The target is an Snf7 family protein from Thermoprotei.

Target sequence: MSAIDKFGKKWSPQETESIVDKVKARISPPPPVRYRITMALFKIKVQKNRLEYTLNKLQERANSLFERVVDAQVKKDADRAALYASEVAEVRKVAKTILSSIFALERIGLRLETVRDVGDLVSAMGPVVGVVKEVKQNLMGIMPEVAFELGEVDEILQGTVTELGEFTGVEMNNIYVTDEARKVMEEASAIAEQRMKEQFPELPSGSVNLPAPPSANTNK

Starting minibinder: MTELIKSIVENYDDDEAIYLLAMFLEELLKSAQDSDEEYREYVYDEIEDSIKEFKKELKKKREQ

Backbone model:
Amino acid sequence: MSAIDKFGKKWSPQETESIVDKVKARISPPPPVRYRITMALFKIKVQKNRLEYTLNKLQERANSLFERVVDAQVKKDADRAALYASEVAEVRKVAKTILSSIFALERIGLRLETVRDVGDLVSAMGPVVGVVKEVKQNLMGIMPEVAFELGEVDEILQGTVTELGEFTGVEMNNIYVTDEARKVMEEASAIAEQRMKEQFPELPSGSVNLPAPPSANTNK
Amino acid sequence: MTELIKSIVENYDDDEAIYLLAMFLEELLKSAQDSDEEYREYVYDEIEDSIKEFKKELKKKREQ
């Protein structure tokens, strides 16, 4: 049975682990540099999935809490309205950080694909490393398991740069690398802010002006 | 990520692409470790979709 046929079978976690072990024993890995970059891409993709999942759950929570704010206001229960409004604000704060992280990881994923496929853009790795470190730091208090995995991505990328031997201009390139990483994070934050307006209900500081949000009708 | 699977098939030999798929599936399973049941189901759906997309892209490549 070919390895492809084994993947086409209805799977289970145990069967997938067994098939993975058999593939690893039979087939040689790609060259080390492309392999390491590809592994970083896989880890970034998986962490984006975790972030996207969490964002969806936060959106559901924000919509539910928003309905409770409105209901409390209709019932003239100012204490509950203020409680639920405060919680919506906290959910929005966390959601913005996660959404910004998703866009930042997307941007550097595209950069890593270029480095993997072209091979001559090792100097472009500096901004990627900078973004990974910034996202890791931003998520440490929110999703520490994702931050830990991004620490592993950081190690992979630094080891890859060291192996290629082109990151020796750290002092001069660090200035430009830090600026470019900051620019990526600023762009990701701006995009996230715009998407927050589309995906999450806003609460004005005055409680009287809460219309039903247009997108709040989506229950998924 | 349809683009990640397509990239693997298009940019690597069939054997290398299969190896890289196996590595990706291993990372997905790792992320489901110690996760809640709803997230594990999400990961299992992603694994199934990745296998389906891989087979689709490999068939498309071989028909060229």
């Amino acid at each position: 049975m070919s390895a492809i046929d084994k993947f086409g079978k209805k799977w289970s976690p145990q069967e997938t682990e067994s098939i993975v072990d058999k593939v690893k024993a039979r087939i040689s890995p790609p060259p080390p540099v492309r392999y390491r970059i590809t592994m970083a891409l896989f880890k970034i993709k998986v962490q984006k999935n975790r972030l996207e999942y969490t964002l969806n759950k936060l959106q559901e929570r924000a919509n539910s809490l928003f309905e409770r704010v409105v209901d409390a206001q209709v019932k003239k229960d100012a204490d509950r309205a203020a409680l639920y409004a405060s919680e919506v604000a906290e959910v929005r704060k966390v959601a913005k950080t996660i959404l910004s992280s998703i866009f930042a990881l997307e941007r550097i994923g595209l950069r890593l694909e270029t480095v993997r496929d072209v091979g001559d853009l090792v100097s472009a790795m500096g901004p990627v490393v900078g973004v990974v470190k910034e996202v890791k730091q931003n998520l440490m208090g929110i999703m520490p398991e994702v931050a830990f995995e991004l620490g592993e991505v950081d190690e992979i990328l630094q080891g890859t740069v060291t192996e290629l031997g082109e990151f020796t201009g750290v002092e001069m390139n660090n200035i430009y690398v830090t600026d470019e990483a900051r620019k990526v994070m600023e762009e990701a934050s701006a995009i996230a802010e715009q998407r927050m307006k589309e995906q999450f209900p806003e609460l004005p500081s005055g409680s009287v002006n809460l219309p039903a949000p247009p997108s709040a009708n989506t229950n998924k | 990520m349809t683009e990640l699977i397509k990239s693997i098939v298009e940019n690597y030999d069939d054997d290398e692409a299969i190896y890289l798929l196996a590595m990706f599936l291993e990372e997905l399973l790792k992320s489901a470790q110690d996760s809640d049941e709803e997230y594990r189901e999400y990961v299992y759906d992603e694994i199934e979709d990745s296998i389906k997309e891989f087979k689709k892209e490999l068939k498309k490549k071989r028909e060229q």

Every structure, gain, loss and tie described here is computed rather than measured.

What does E16A+L29F do to the starting binder?

Result: Predicted affinity falls. Ala16 gives up the glutamate's contact with target Pro30, while the larger Phe29 keeps target Pro13 and Thr16 and also reaches Glu17. Either mutation could be responsible, and the starting design remains the incumbent.

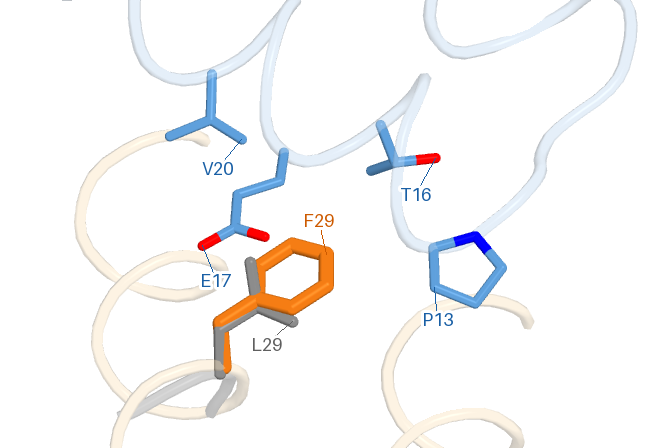
L29F beside target Pro13, Thr16, Glu17 and Val20, with the old side chain gray, the new one orange and target residues blue. The close-ups each come from a single predicted structure, whose polar contacts are dashed; the text goes by what most predictions agree on, which may be fewer bonds.

How does L21T+S31A fare?

Result: It scores below the incumbent. Binder Leu21 rests against target Phe7, a contact the shorter, more polar threonine cannot hold, and binder Ile51 loses that ring too. Position 31 only grazes the target either way, so lost hydrophobic packing is the likelier cause.

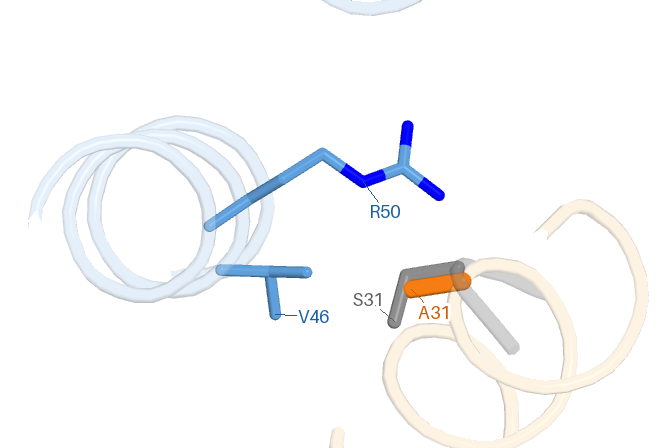
S31A near target Val46 and Arg50.

What happens with F24V+K55Y?

Result: The pair is predicted to impair binding severely. In the incumbent, Phe24 lies against target Phe42 and Lys45, and Lys55 against target Ile4 and Gly8. The mutant cannot be placed reliably, leaving no new contacts to interpret.

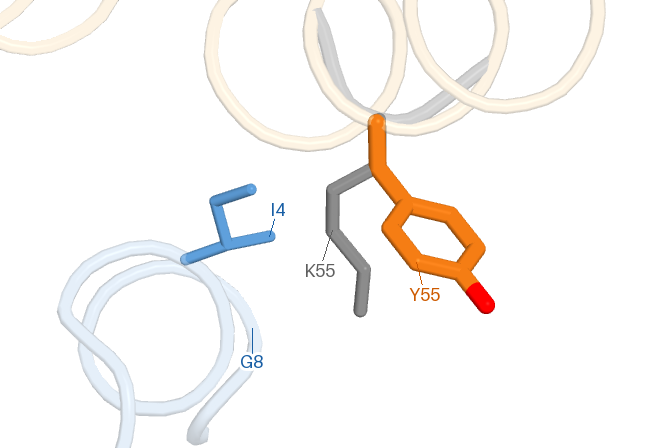
K55Y, laid onto the earlier design's pose, near target Ile4 and Gly8.

Does the loop mutation D36S matter?

Result: It is computed to be unfavorable. Binder Asp36 only brushes target Tyr53, and serine makes no lasting contact. So small a difference does not explain the drop.

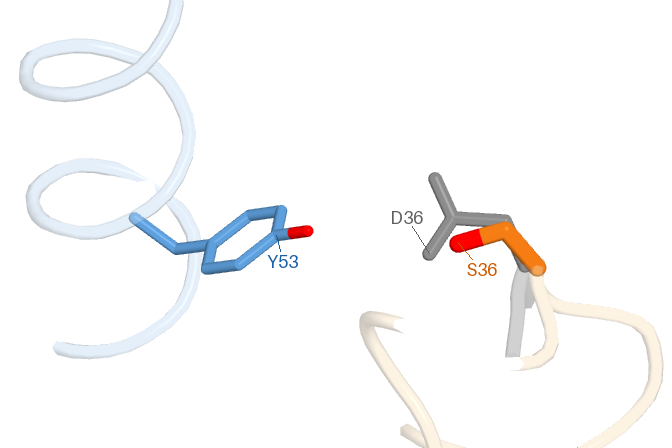
D36S beside target Tyr53.

What about Y44L, in the binder's third helix?

Result: Predicted affinity is about level, and the incumbent stays. Leucine loses the tyrosine's packing with target Trp11 and Pro13, and the binder shifts, shedding some contacts at its Ile18 and Tyr19. Why this costs so little is unclear.

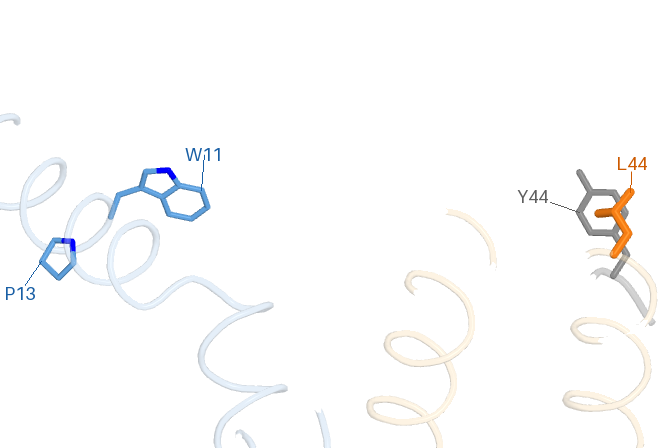
Y44L with target Trp11 and Pro13.

How does D13T+S31E compare?

Result: Predicted affinity rises, and this mutant becomes the incumbent. In the second helix, Glu31 reaches farther than serine, lying against target Val46 and forming a salt bridge with Arg50. Binder position 13 has no stable contact before or after, so the new charge pair is the probable source, though it is not tested alone.

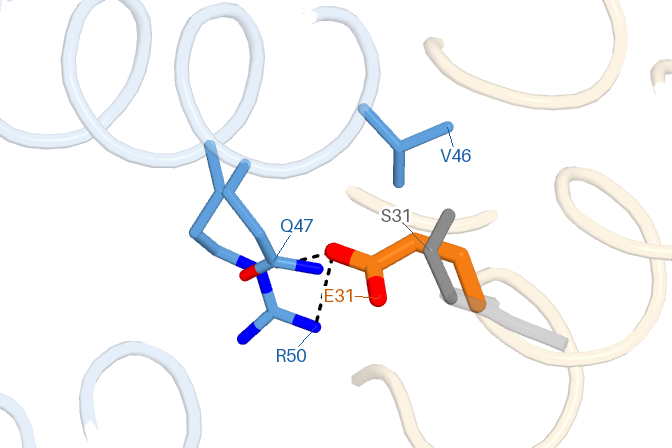
S31E with target Val46, Gln47 and Arg50.

What follows from adding N11D+E27D?

Result: The mutant is far inferior by the score. Asp11 trades a backbone hydrogen bond to target Arg34 for a salt bridge, but sits near the like charge of target Asp117. The shortened Asp27 keeps its bridge to target Lys43 while losing packing there and on Val46. Repulsion and reduced reach may both contribute.

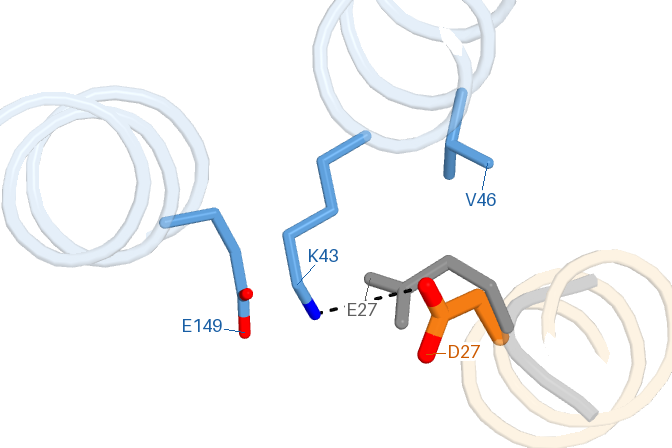
E27D with target Lys43, Val46 and Glu149.

What does F24G+E26G do in the second helix?

Result: Predicted affinity falls steeply. The binder loses Phe24's packing on target Phe42 and Lys45, along with Glu26's contact with target Val20 and salt bridge to Lys24. Glycine also tends to destabilize helices, which could compound the loss.

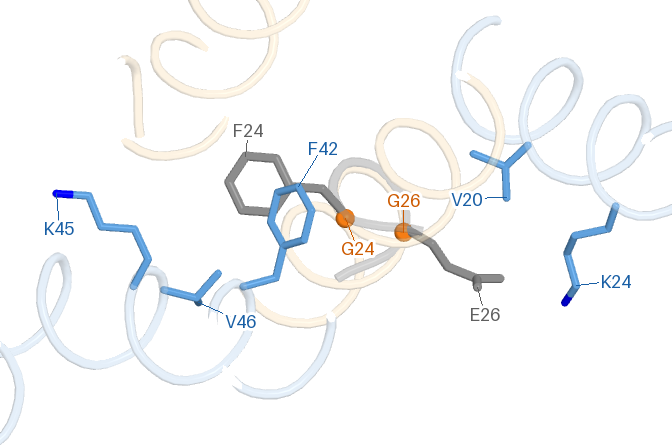
F24G+E26G with target Val20, Lys24, Phe42 and Lys45.

And Y39S+E48R, in the third helix?

Result: This is computed to be strongly unfavorable. Binder Tyr39 lies against target Arg50 and Tyr53 and hydrogen bonds to the Arg50 backbone; serine does none of this. Nearby, binder Ser35 and Glu38 lose hydrogen bonds. Arg48 gains contact with target Trp11, evidently without compensating.

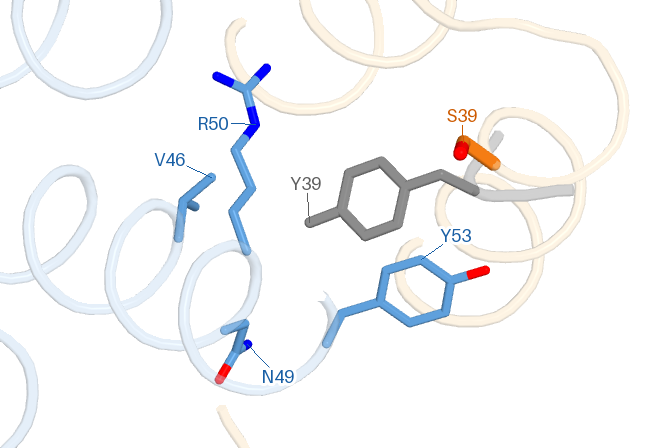
Y39S with target Asn49, Arg50 and Tyr53.

Where does E27H+S35L land?

Result: It scores below the incumbent. His27 touches target Phe42 and Val46 but forfeits the salt bridge to Lys43, and Leu35 lacks the serine's hydrogen bond to target Arg50. Both remove a polar partner for a basic residue, a plausible cost.

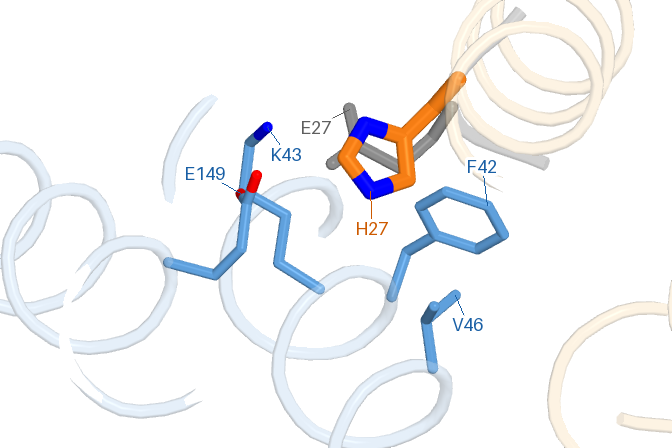
E27H with target Phe42, Lys43, Val46 and Glu149.

What is the effect of M23A+E46Q?

Result: The pair is predicted to improve binding and is carried forward. Gln46 keeps the glutamate's hydrogen bond to target Asn49 and adds packing there, as does binder Tyr42. Ala23 surrenders the methionine's packing on target Lys24 and Met39, while binder Glu27 picks up Met39. Neighbors may settle better around the smaller residue, but neither mutation can be credited alone.

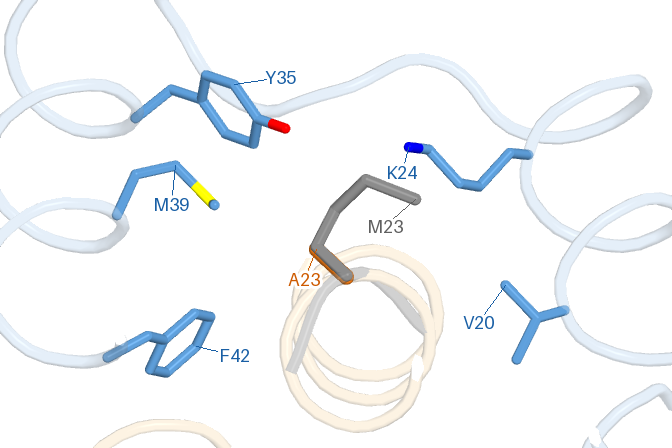
M23A with target Lys24, Tyr35, Met39 and Phe42.

How does the new incumbent respond to L20M+E38L?

Result: Predicted affinity falls sharply. Met20 retains the leucine's contacts with target Pro30, Thr38 and Phe42 but misses Tyr35. Leu38 loses the glutamate's salt bridge to target Lys57 and only skims Tyr53, suggesting that a hydrophobic residue suits this charged spot poorly.

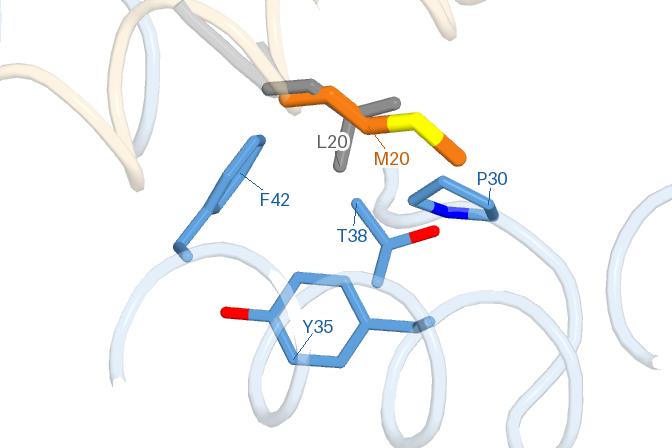
L20M with target Pro30, Tyr35, Thr38 and Phe42.

What comes of Y12F+F24M?

Result: The mutant roughly ties by the score and is not kept. Phe12 preserves the tyrosine's packing on target Pro30, Arg34 and Arg116, minus its hydrogen bond to Thr38. Met24 keeps target Phe42 and adds Met39, but binder Ile8 and Leu20 both lose touch with Phe42.

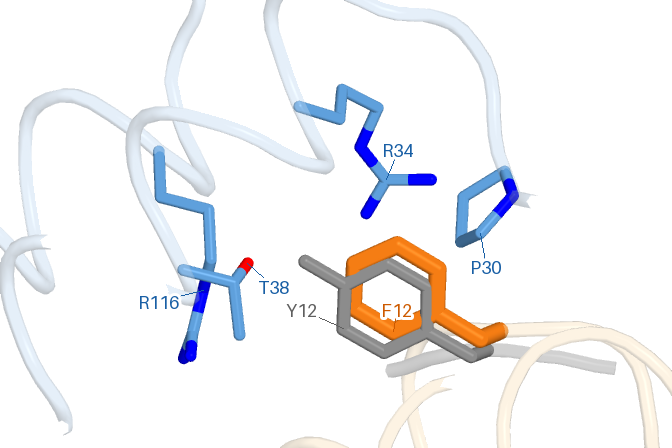
Y12F with target Pro30, Arg34, Thr38 and Arg116.

How about S7V+Y39M?

Result: It scores far below the incumbent. Val7 has no hydroxyl to continue the serine's hydrogen bond to target Arg116. Met39 still meets target Arg50 and Tyr53, though a flexible chain may fit less well than a flat ring. The two effects cannot be separated here.

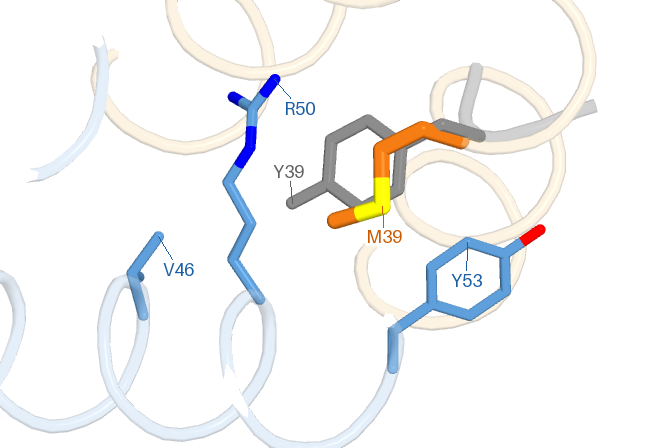
Y39M with target Val46, Arg50 and Tyr53.

What does Y39E do by itself?

Result: It is predicted to impair binding greatly. Glu39 forms a salt bridge with target Arg50 and still touches Tyr53, yet binder Glu38 and Tyr42 lose packing on target Tyr53 and Asn49, respectively. Taken with the serine and methionine mutants, this suggests that tyrosine supplies a shape that opposite charge cannot replace.

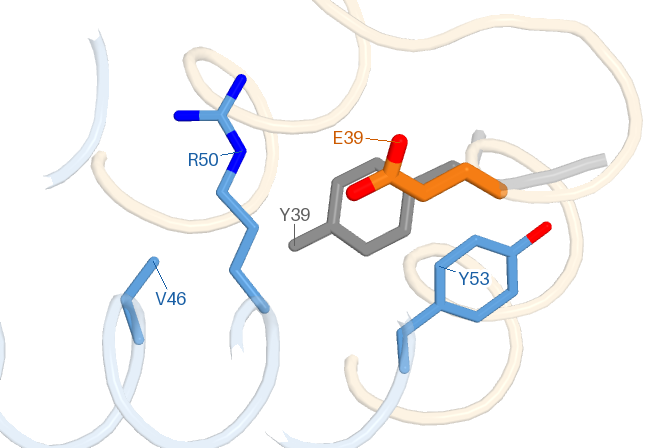
Y39E with target Val46, Arg50 and Tyr53.

Does D34N make a difference?

Result: Predicted affinity is essentially unchanged, so the incumbent stands. Both aspartate and asparagine in this binder loop make only glancing contact with target Arg50, consistent with the charge mattering little.

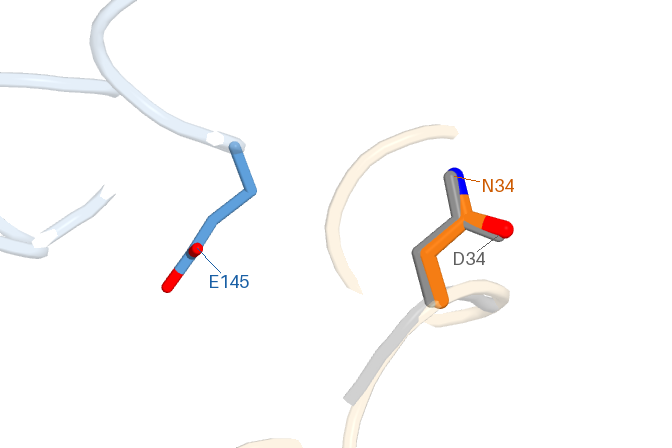
D34N shown with target Glu145.

What does Y12F do on its own?

Result: It is superior by the score and becomes the incumbent. The ring again keeps target Pro30, Arg34 and Arg116 while losing the hydrogen bond to Thr38. Binder Asn11 gains packing and a hydrogen bond with target Asp117, which may explain the benefit. Since Y12F+F24M ties on the same background, F24M appears to cancel the gain.

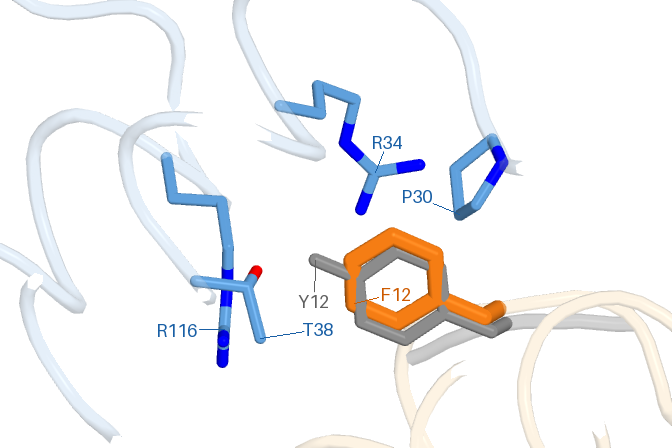
Y12F among target Pro30, Arg34, Thr38 and Arg116.

The best design overall carries Y12F+D13T+M23A+S31E+E46Q. It scores far above the start, and its interface is predicted with confidence.

Final sequence: MTELIKSIVENFTDDEAIYLLAAFLEELLKEAQDSDEEYREYVYDQIEDSIKEFKKELKKKREQ

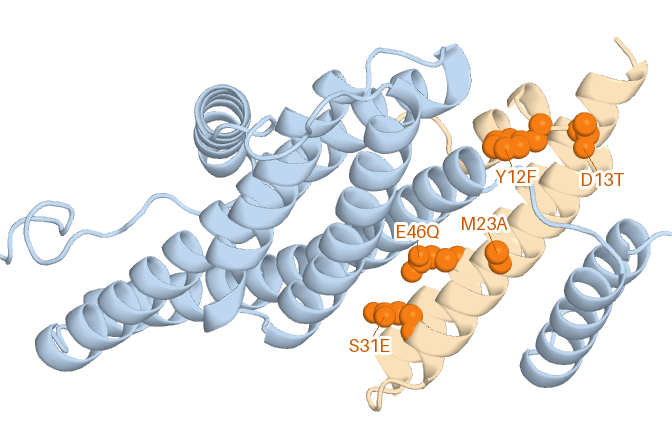
The final complex, with the target pale blue, the binder pale orange and side chains that differ from the start as orange spheres.

For this target, the predictions favor a broad hydrophobic surface centered on the binder's second helix. Binder Leu4, Ile8, Leu20 and Phe24 gather around target Phe42, while binder Leu21, Leu25 and Ile51 cover target Phe7. Tyrosine is strongly preferred at binder position 39, against target Arg50 and Tyr53, and phenylalanine edges out tyrosine as the choice at position 12. Single mutations support both preferences.

Around that surface, paired mutations suggest a preference for well-placed polar groups: glutamates at binder positions 27, 31 and 38 for target Lys43, Arg50 and Lys57, serine at 7 for target Arg116, and glutamine at 46 for target Asn49. Alanine suffices at 23. The predictions argue against small residues at 21 and 24, glycines in the second helix, an acid beside target Asp117, and trading the ring at 39 for a salt bridge.